The target was an ATP-binding protein from Nonomuraea.

Target sequence: MREDADPRVDSTSPPPGAPVRRLSFGLPDLPQVREFAESGARDVGMSEESVNDFVIAVNEVATNAVTHGAGDAQVRTWSDNGDIVVEVHDEGNWKAGPVPGAVGGMGLWVARLLSSDLTLRIGGRGSTVVMRFPASA

Starting minibinder: SKEEREKRIIQTMEQTALAVKTAYEQGELFTVKQMLKKAKEKWAEKAKGSEKLKEEAIKLWKELYEYLKKNGMSKEDIKEYVSFENFLKAIN

In silico complex, binder last:
Amino acid sequence: MREDADPRVDSTSPPPGAPVRRLSFGLPDLPQVREFAESGARDVGMSEESVNDFVIAVNEVATNAVTHGAGDAQVRTWSDNGDIVVEVHDEGNWKAGPVPGAVGGMGLWVARLLSSDLTLRIGGRGSTVVMRFPASA
Amino acid sequence: SKEEREKRIIQTMEQTALAVKTAYEQGELFTVKQMLKKAKEKWAEKAKGSEKLKEEAIKLWKELYEYLKKNGMSKEDIKEYVSFENFLKAIN
């Protein structure tokens, strides 16, 4: 039901015309996902501490996608209003439980803690996590 | 409602504390340090203006402090990342 459509619909989608970096990956590719995240964060000028938080969070979510989903996933990153935004999507259907941590294990809680915002959408087209991090201190 | 908001915040704090312990048991010391820094900041912010949330945050932080100390975190790291006295200053 799209009544819950966000009036700020662009908060989880790339702004029109924004450059979008992407990588398709499976479980053996997790090191490349970490490199992808690190280079993207550095390219937008994040501090070393913020790069570390970003890479940790992306690693946790990417690991969930390939271990609890269909085994393959996509990561996309873009800039939005002074933030770096990262999206991880897999075609698997993992459910958010009523108890935090029921879906995606403790890694989702790590990502939720380290990011400024985390949105999880689970539906018929798979599972999508979108995280937001400030690009500058 | 206020009561529902406070319950969700408490649940989040509880799950965060469990995630810290889990990361520590897995040997992820660097992750634990980053999580402790963020948890201290976020818990102090979320508890502002609520004695119920302050009491819960203090309880959970004390349990984290005691857990990490008992399970071999160095005195230097305890002092820097999970000091109970510094947490009390941040929350109050």

All structures and binding outcomes described here were predicted by computation, and none was measured.

## Variant 1: K42V

With K42V, predicted binding fell sharply, and the starting design remained the current lead. In binder helix 2, Lys42 had hydrogen-bonded to the backbone of target Leu113 and Ser115 while resting against Leu113. With valine there, the binder could not be placed reliably on the target. Valine is short and its side chain cannot donate a hydrogen bond, so the mutation probably removed a polar anchor.

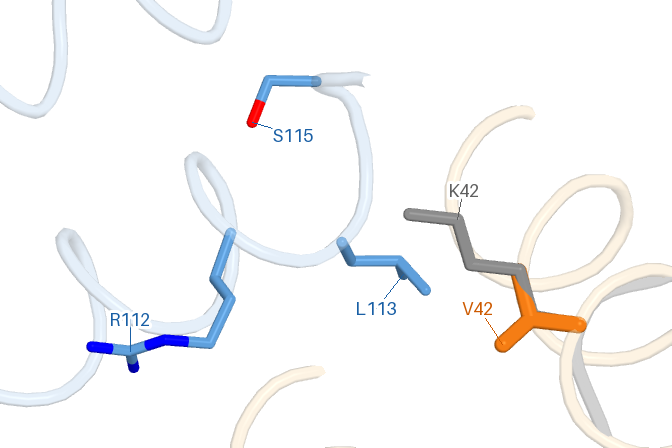
K42V overlaid on the earlier design's pose, with the old side chain in gray, the new one in orange, and target Arg112, Leu113 and Ser115 in blue. Each close-up shows one of several predicted models, with close polar atoms joined by dashes; the text counts only contacts that most of the models share.

## Variant 2: Q11F

Carrying Q11F, the binder was predicted to bind far better than the current lead. Gln11, in binder helix 1, had made no consistent contact with the target, whereas Phe11 lay against target Trp109. An aromatic ring suits the broad indole of tryptophan, and burial of this nonpolar surface plausibly explained the gain. The variant became the current lead, and Phe11 was carried forward.

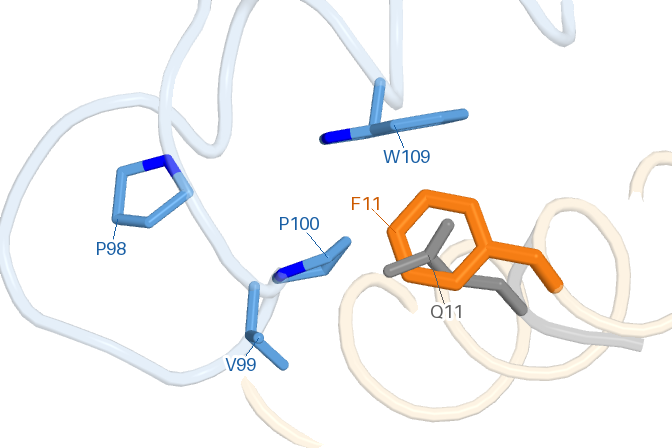
Q11F with target Pro98, Val99, Pro100 and Trp109.

## Variant 3: A23G

A23G was flagged in the prediction as probably much looser than the current lead and was set aside. Ala23, in binder helix 1, had no persistent target contact, yet the glycine variant yielded no dependable binding mode. The contacts did not explain this. Glycine favors helices much less than alanine does, so the mutation may have destabilized the binder's own fold.

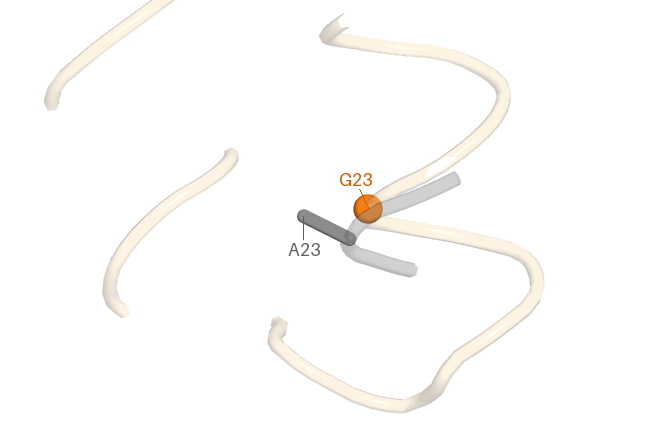
A23G, with no target residue near enough to be drawn.

## Variant 4: K42Q

The modelled grip of the K42Q variant loosened greatly, and the current lead was kept. Binder Gln42 only grazed target Leu113 and lacked the hydrogen bonds that lysine had made to the backbone of Leu113 and Ser115. Glutamine can donate hydrogen bonds, but it is shorter and uncharged. Together with K42V, this suggested that the site needed lysine's reach, its positive charge, or both.

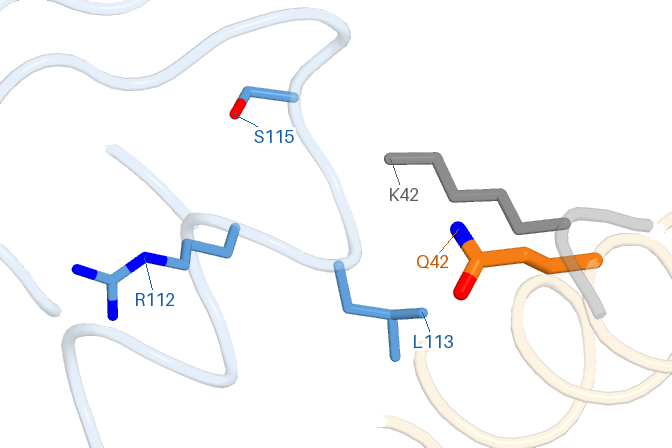
K42Q with target Arg112, Leu113 and Ser115.

## Variant 5: Q15M

In the case of Q15M, predicted binding to the target improved. In helix 1 of the current lead, Gln15 had contacted target Val99 and Trp109. Met15 kept the Trp109 contact and exchanged Val99 for target Met106. A flexible, nonpolar side chain probably suited these two hydrophobic partners better than a polar amide did. This variant, carrying both Phe11 and Met15, became the current lead.

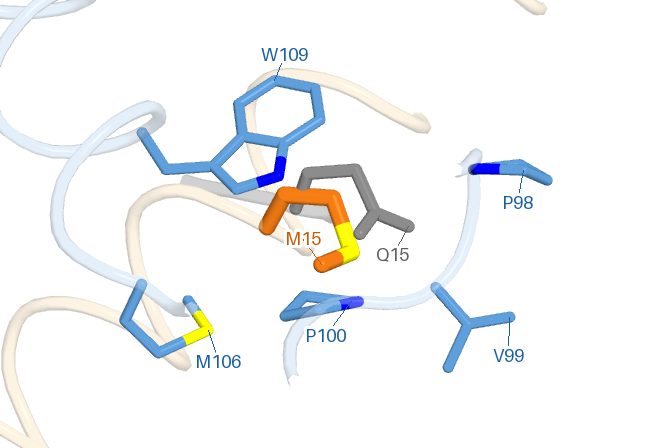
Q15M with target Pro98, Val99, Pro100, Met106 and Trp109.

## Variant 6: A19L

With A19L, computed binding dropped steeply, and the mutation was not kept. Ala19, in binder helix 1, had touched only target Met106. Leu19 reached target Trp109 and Val110 as well, but binder Ala39 in helix 2 lost its contact with target Leu113. The larger side chain may have acted as a wedge, adding local contacts while disturbing the seating of the other helix.

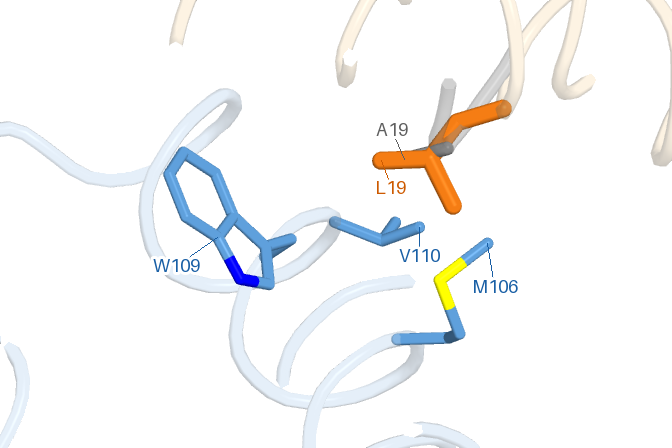
A19L with target Met106, Trp109 and Val110.

## Variant 7: M35L

Carrying M35L, the binder was expected to bind far worse than the current lead, so methionine was retained. Met35, in binder helix 2, had nestled against target Val110 and Leu113. Leu35 kept both contacts and added target Leu114, so the contacts alone did not account for the loss. Branched leucine may have fitted this hydrophobic surface less comfortably than the slender, flexible methionine.

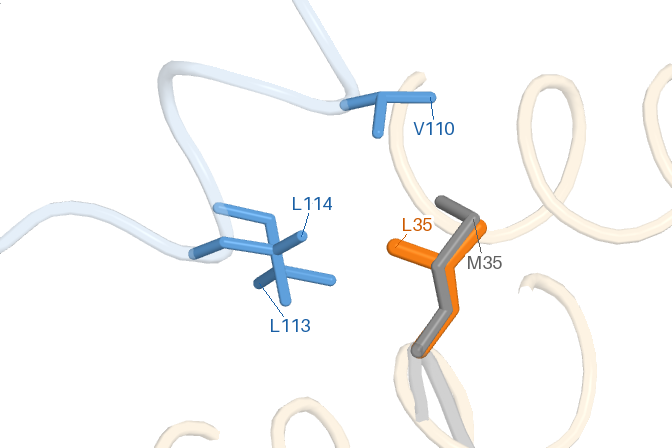
M35L with target Val110, Leu113 and Leu114.

## Variant 8: L18I

L18I was probably indistinguishable from the current lead in predicted binding and was not carried forward. Leucine and isoleucine at this position in binder helix 1 both leaned on target Met106. The two share size and nonpolar character, and the contact appeared to tolerate their different branching.

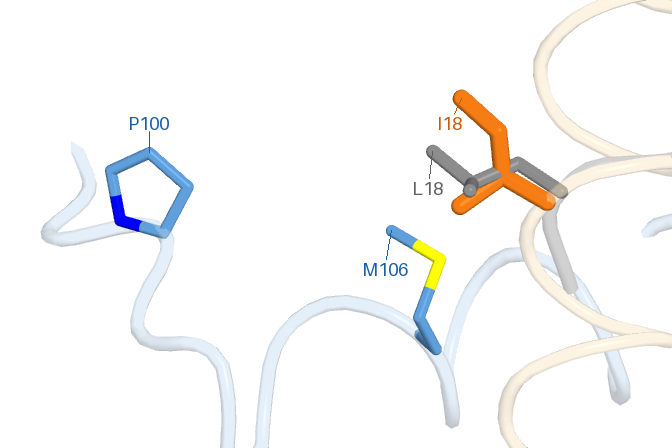
L18I with target Pro100 and Met106.

## Variant 9: K38Y

The predicted grip of the K38Y variant weakened severely, leaving the current lead unchanged. Lys38, in binder helix 2, had formed a salt bridge with target Asp53 and lain along target Leu113 and Leu114. The tyrosine variant had no well-defined position on the target. Tyrosine offers nonpolar surface but no positive charge, so loss of the salt bridge, perhaps compounded by the ring's bulk, was a likely cause.

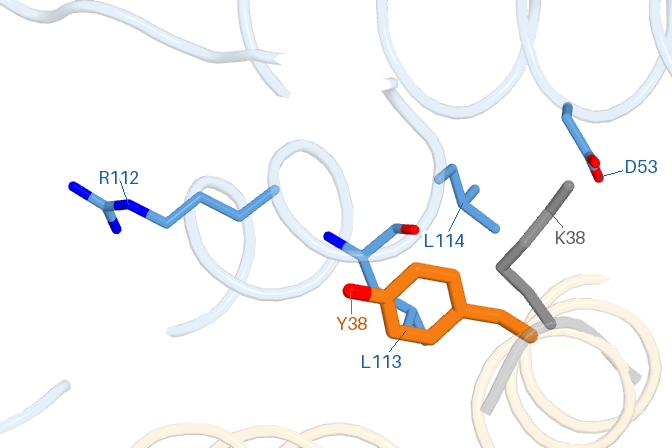
K38Y overlaid on the earlier design's pose, with target Asp53, Arg112, Leu113 and Leu114.

## Variant 10: T22V

As for T22V, modelled binding stayed about where it was, and the current lead kept threonine. Both Thr22 and Val22, in binder helix 1, contacted target Met106. Valine has nearly the same shape as threonine, with a methyl in place of the hydroxyl, so the result suggested that the hydroxyl mattered little here.

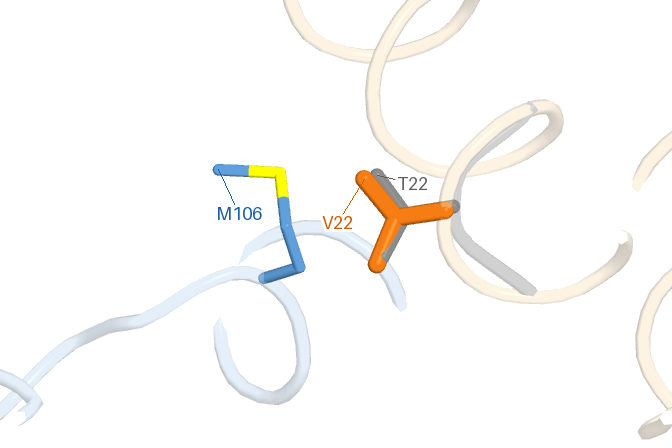
T22V with target Met106.

## Variant 11: T16K

With T16K, predicted binding declined greatly, and the variant was discarded. Thr16, in binder helix 1, had sat against target Leu113, whereas the lysine variant gave no trustworthy model of the complex. A long side chain may not have fitted the space occupied by compact threonine, and burying a charge beside leucine could have added to the cost.

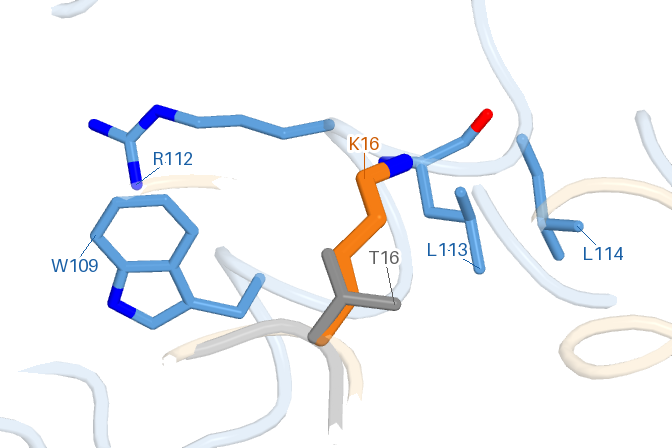
T16K overlaid on the earlier design's pose, with target Trp109, Arg112, Leu113 and Leu114.

## Variant 12: M35W

Carrying M35W, the binder was computed to bind much more weakly than the current lead, which was retained. Binder Met35 had fitted against target Val110 and Leu113, but with tryptophan the binder's placement became uncertain. The rigid indole was probably too large for the site. Since leucine had also fared poorly, this position appeared to depend on side-chain shape as well as hydrophobicity.

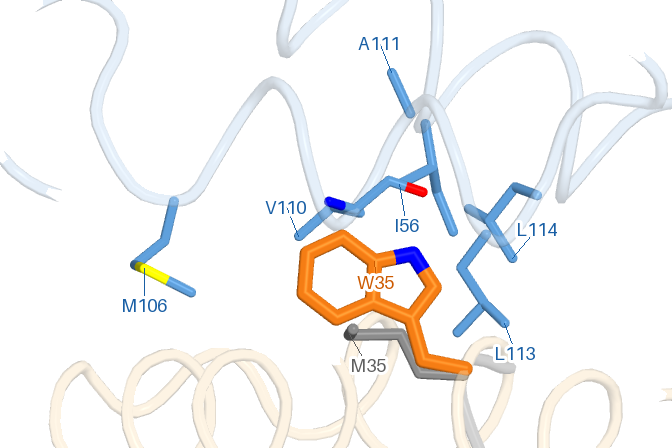
M35W overlaid on the earlier design's pose, with target Ile56, Met106, Val110, Ala111, Leu113 and Leu114.

## Variant 13: Q34Y

The prediction marked Q34Y as probably far looser than the current lead, and it was not adopted. Gln34, in binder helix 2, had hydrogen-bonded to target Asp53 and rested on target Ile56. No reliable bound arrangement emerged with tyrosine. Although tyrosine can also donate a hydrogen bond, its hydroxyl sits at the far end of a rigid ring, which probably could not reproduce glutamine's geometry.

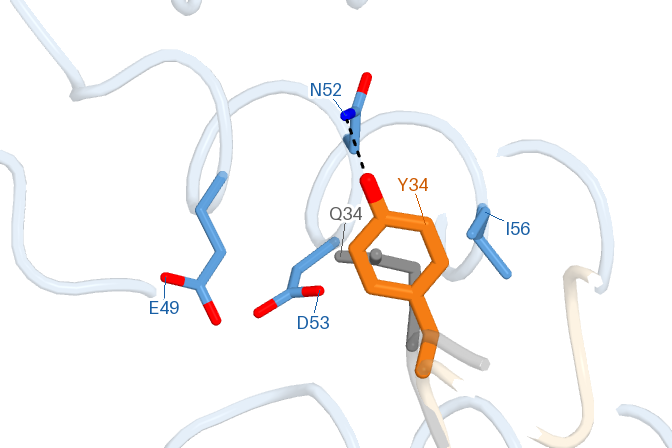
Q34Y with target Glu49, Asn52, Asp53 and Ile56.

## Variant 14: T12L

The computed grip of the T12L variant slackened greatly, so threonine stayed in the current lead. Leu12, in binder helix 1, contacted target Trp109 as Thr12 had. Farther along the helix, however, binder Leu18 lost target Met106 and met target Pro100 instead. This exchange suggested that the larger residue shifted helix 1 relative to the target, at the expense of a useful hydrophobic contact.

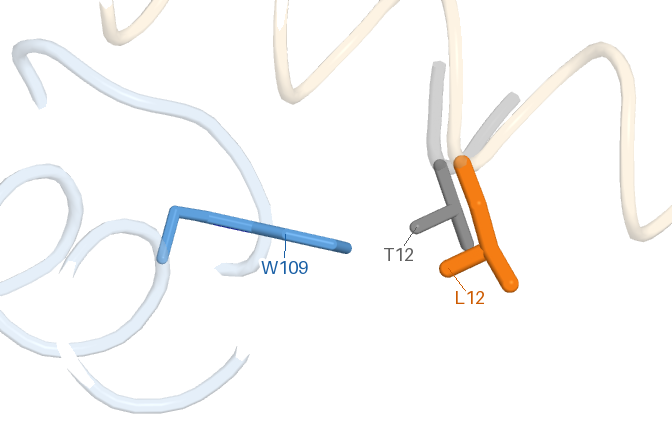
T12L with target Trp109.

## Variant 15: K38N

In the case of K38N, predicted binding became much worse, and the current lead stood. The variant could not be positioned with any certainty, leaving no clear counterpart to binder Lys38's salt bridge with target Asp53 or its contacts with target Leu113 and Leu114. Small, polar asparagine and large, aromatic tyrosine had now both fared badly, consistent with a need for a positive charge on a long, flexible chain.

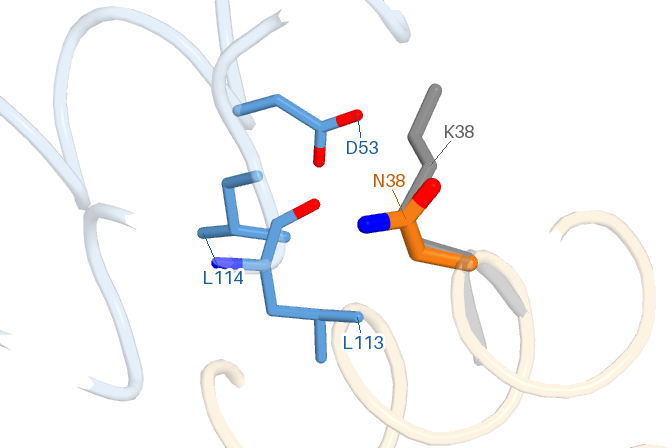
K38N overlaid on the earlier design's pose, with target Asp53, Leu113 and Leu114.

## Variant 16: T16M

With T16M, expected binding fell far below that of the current lead, and the mutation was dropped. Binder Thr16 had contacted target Leu113, but the methionine variant settled into no convincing complex. Because uncharged methionine was poorly tolerated just as lysine had been, charge alone could not explain both results. Limited room for a long side chain was the simpler inference.

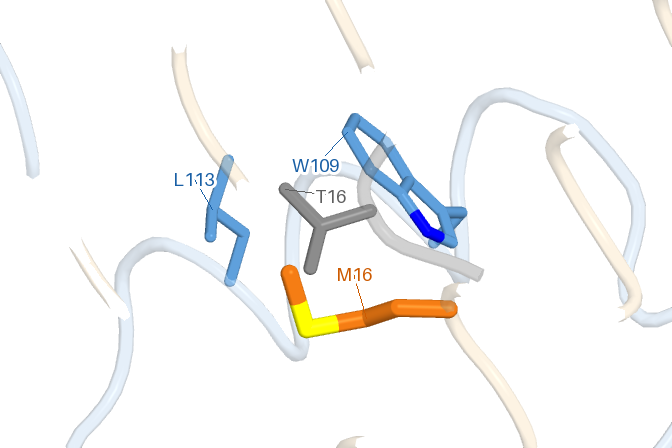
T16M with target Trp109 and Leu113.

## Final design and target preferences

The best design overall was variant 5, which carried Q11F and Q15M. It was predicted to bind far better than the starting design, and its interface was modelled with confidence.

Final sequence: SKEEREKRIIFTMEMTALAVKTAYEQGELFTVKQMLKKAKEKWAEKAKGSEKLKEEAIKLWKELYEYLKKNGMSKEDIKEYVSFENFLKAIN

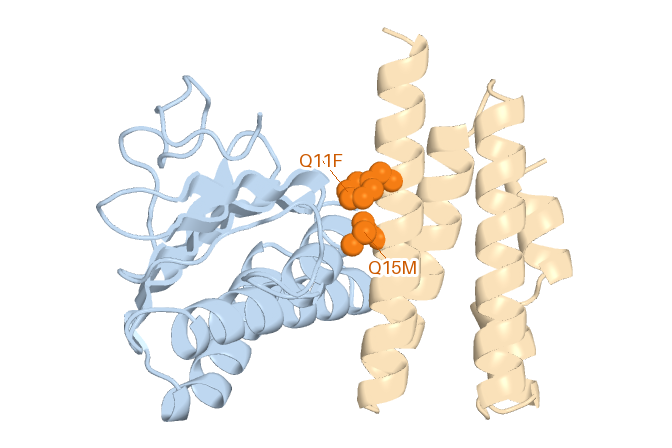
The whole final complex, with the target in pale blue, the binder in pale orange, and the side chains changed by Q11F and Q15M as orange spheres.

The predictions favored a binder that covered the target's hydrophobic surface at Met106, Trp109, Val110, Leu113 and Leu114 with two helices. On binder helix 1, they favored an aromatic ring at position 11 against target Trp109 and a flexible, nonpolar methionine at position 15 spanning target Met106 and Trp109. Compact residues were preferred at binder Thr12, Thr16 and Ala19, while positions 18 and 22 accepted similarly sized nonpolar replacements beside target Met106 without clear gain.

On binder helix 2, the predictions favored unbranched Met35 against target Val110 and Leu113, accompanied by side chains that combined nonpolar contact with a polar tip. Binder Gln34 and Lys38 engaged target Asp53, and binder Lys42 reached the target backbone at Leu113 and Ser115. The binder changes to avoid were larger side chains at positions 12, 16 and 19, glycine at 23, a bulky ring at 34, branching or bulk at 35, and neutral replacements for Lys38 or Lys42.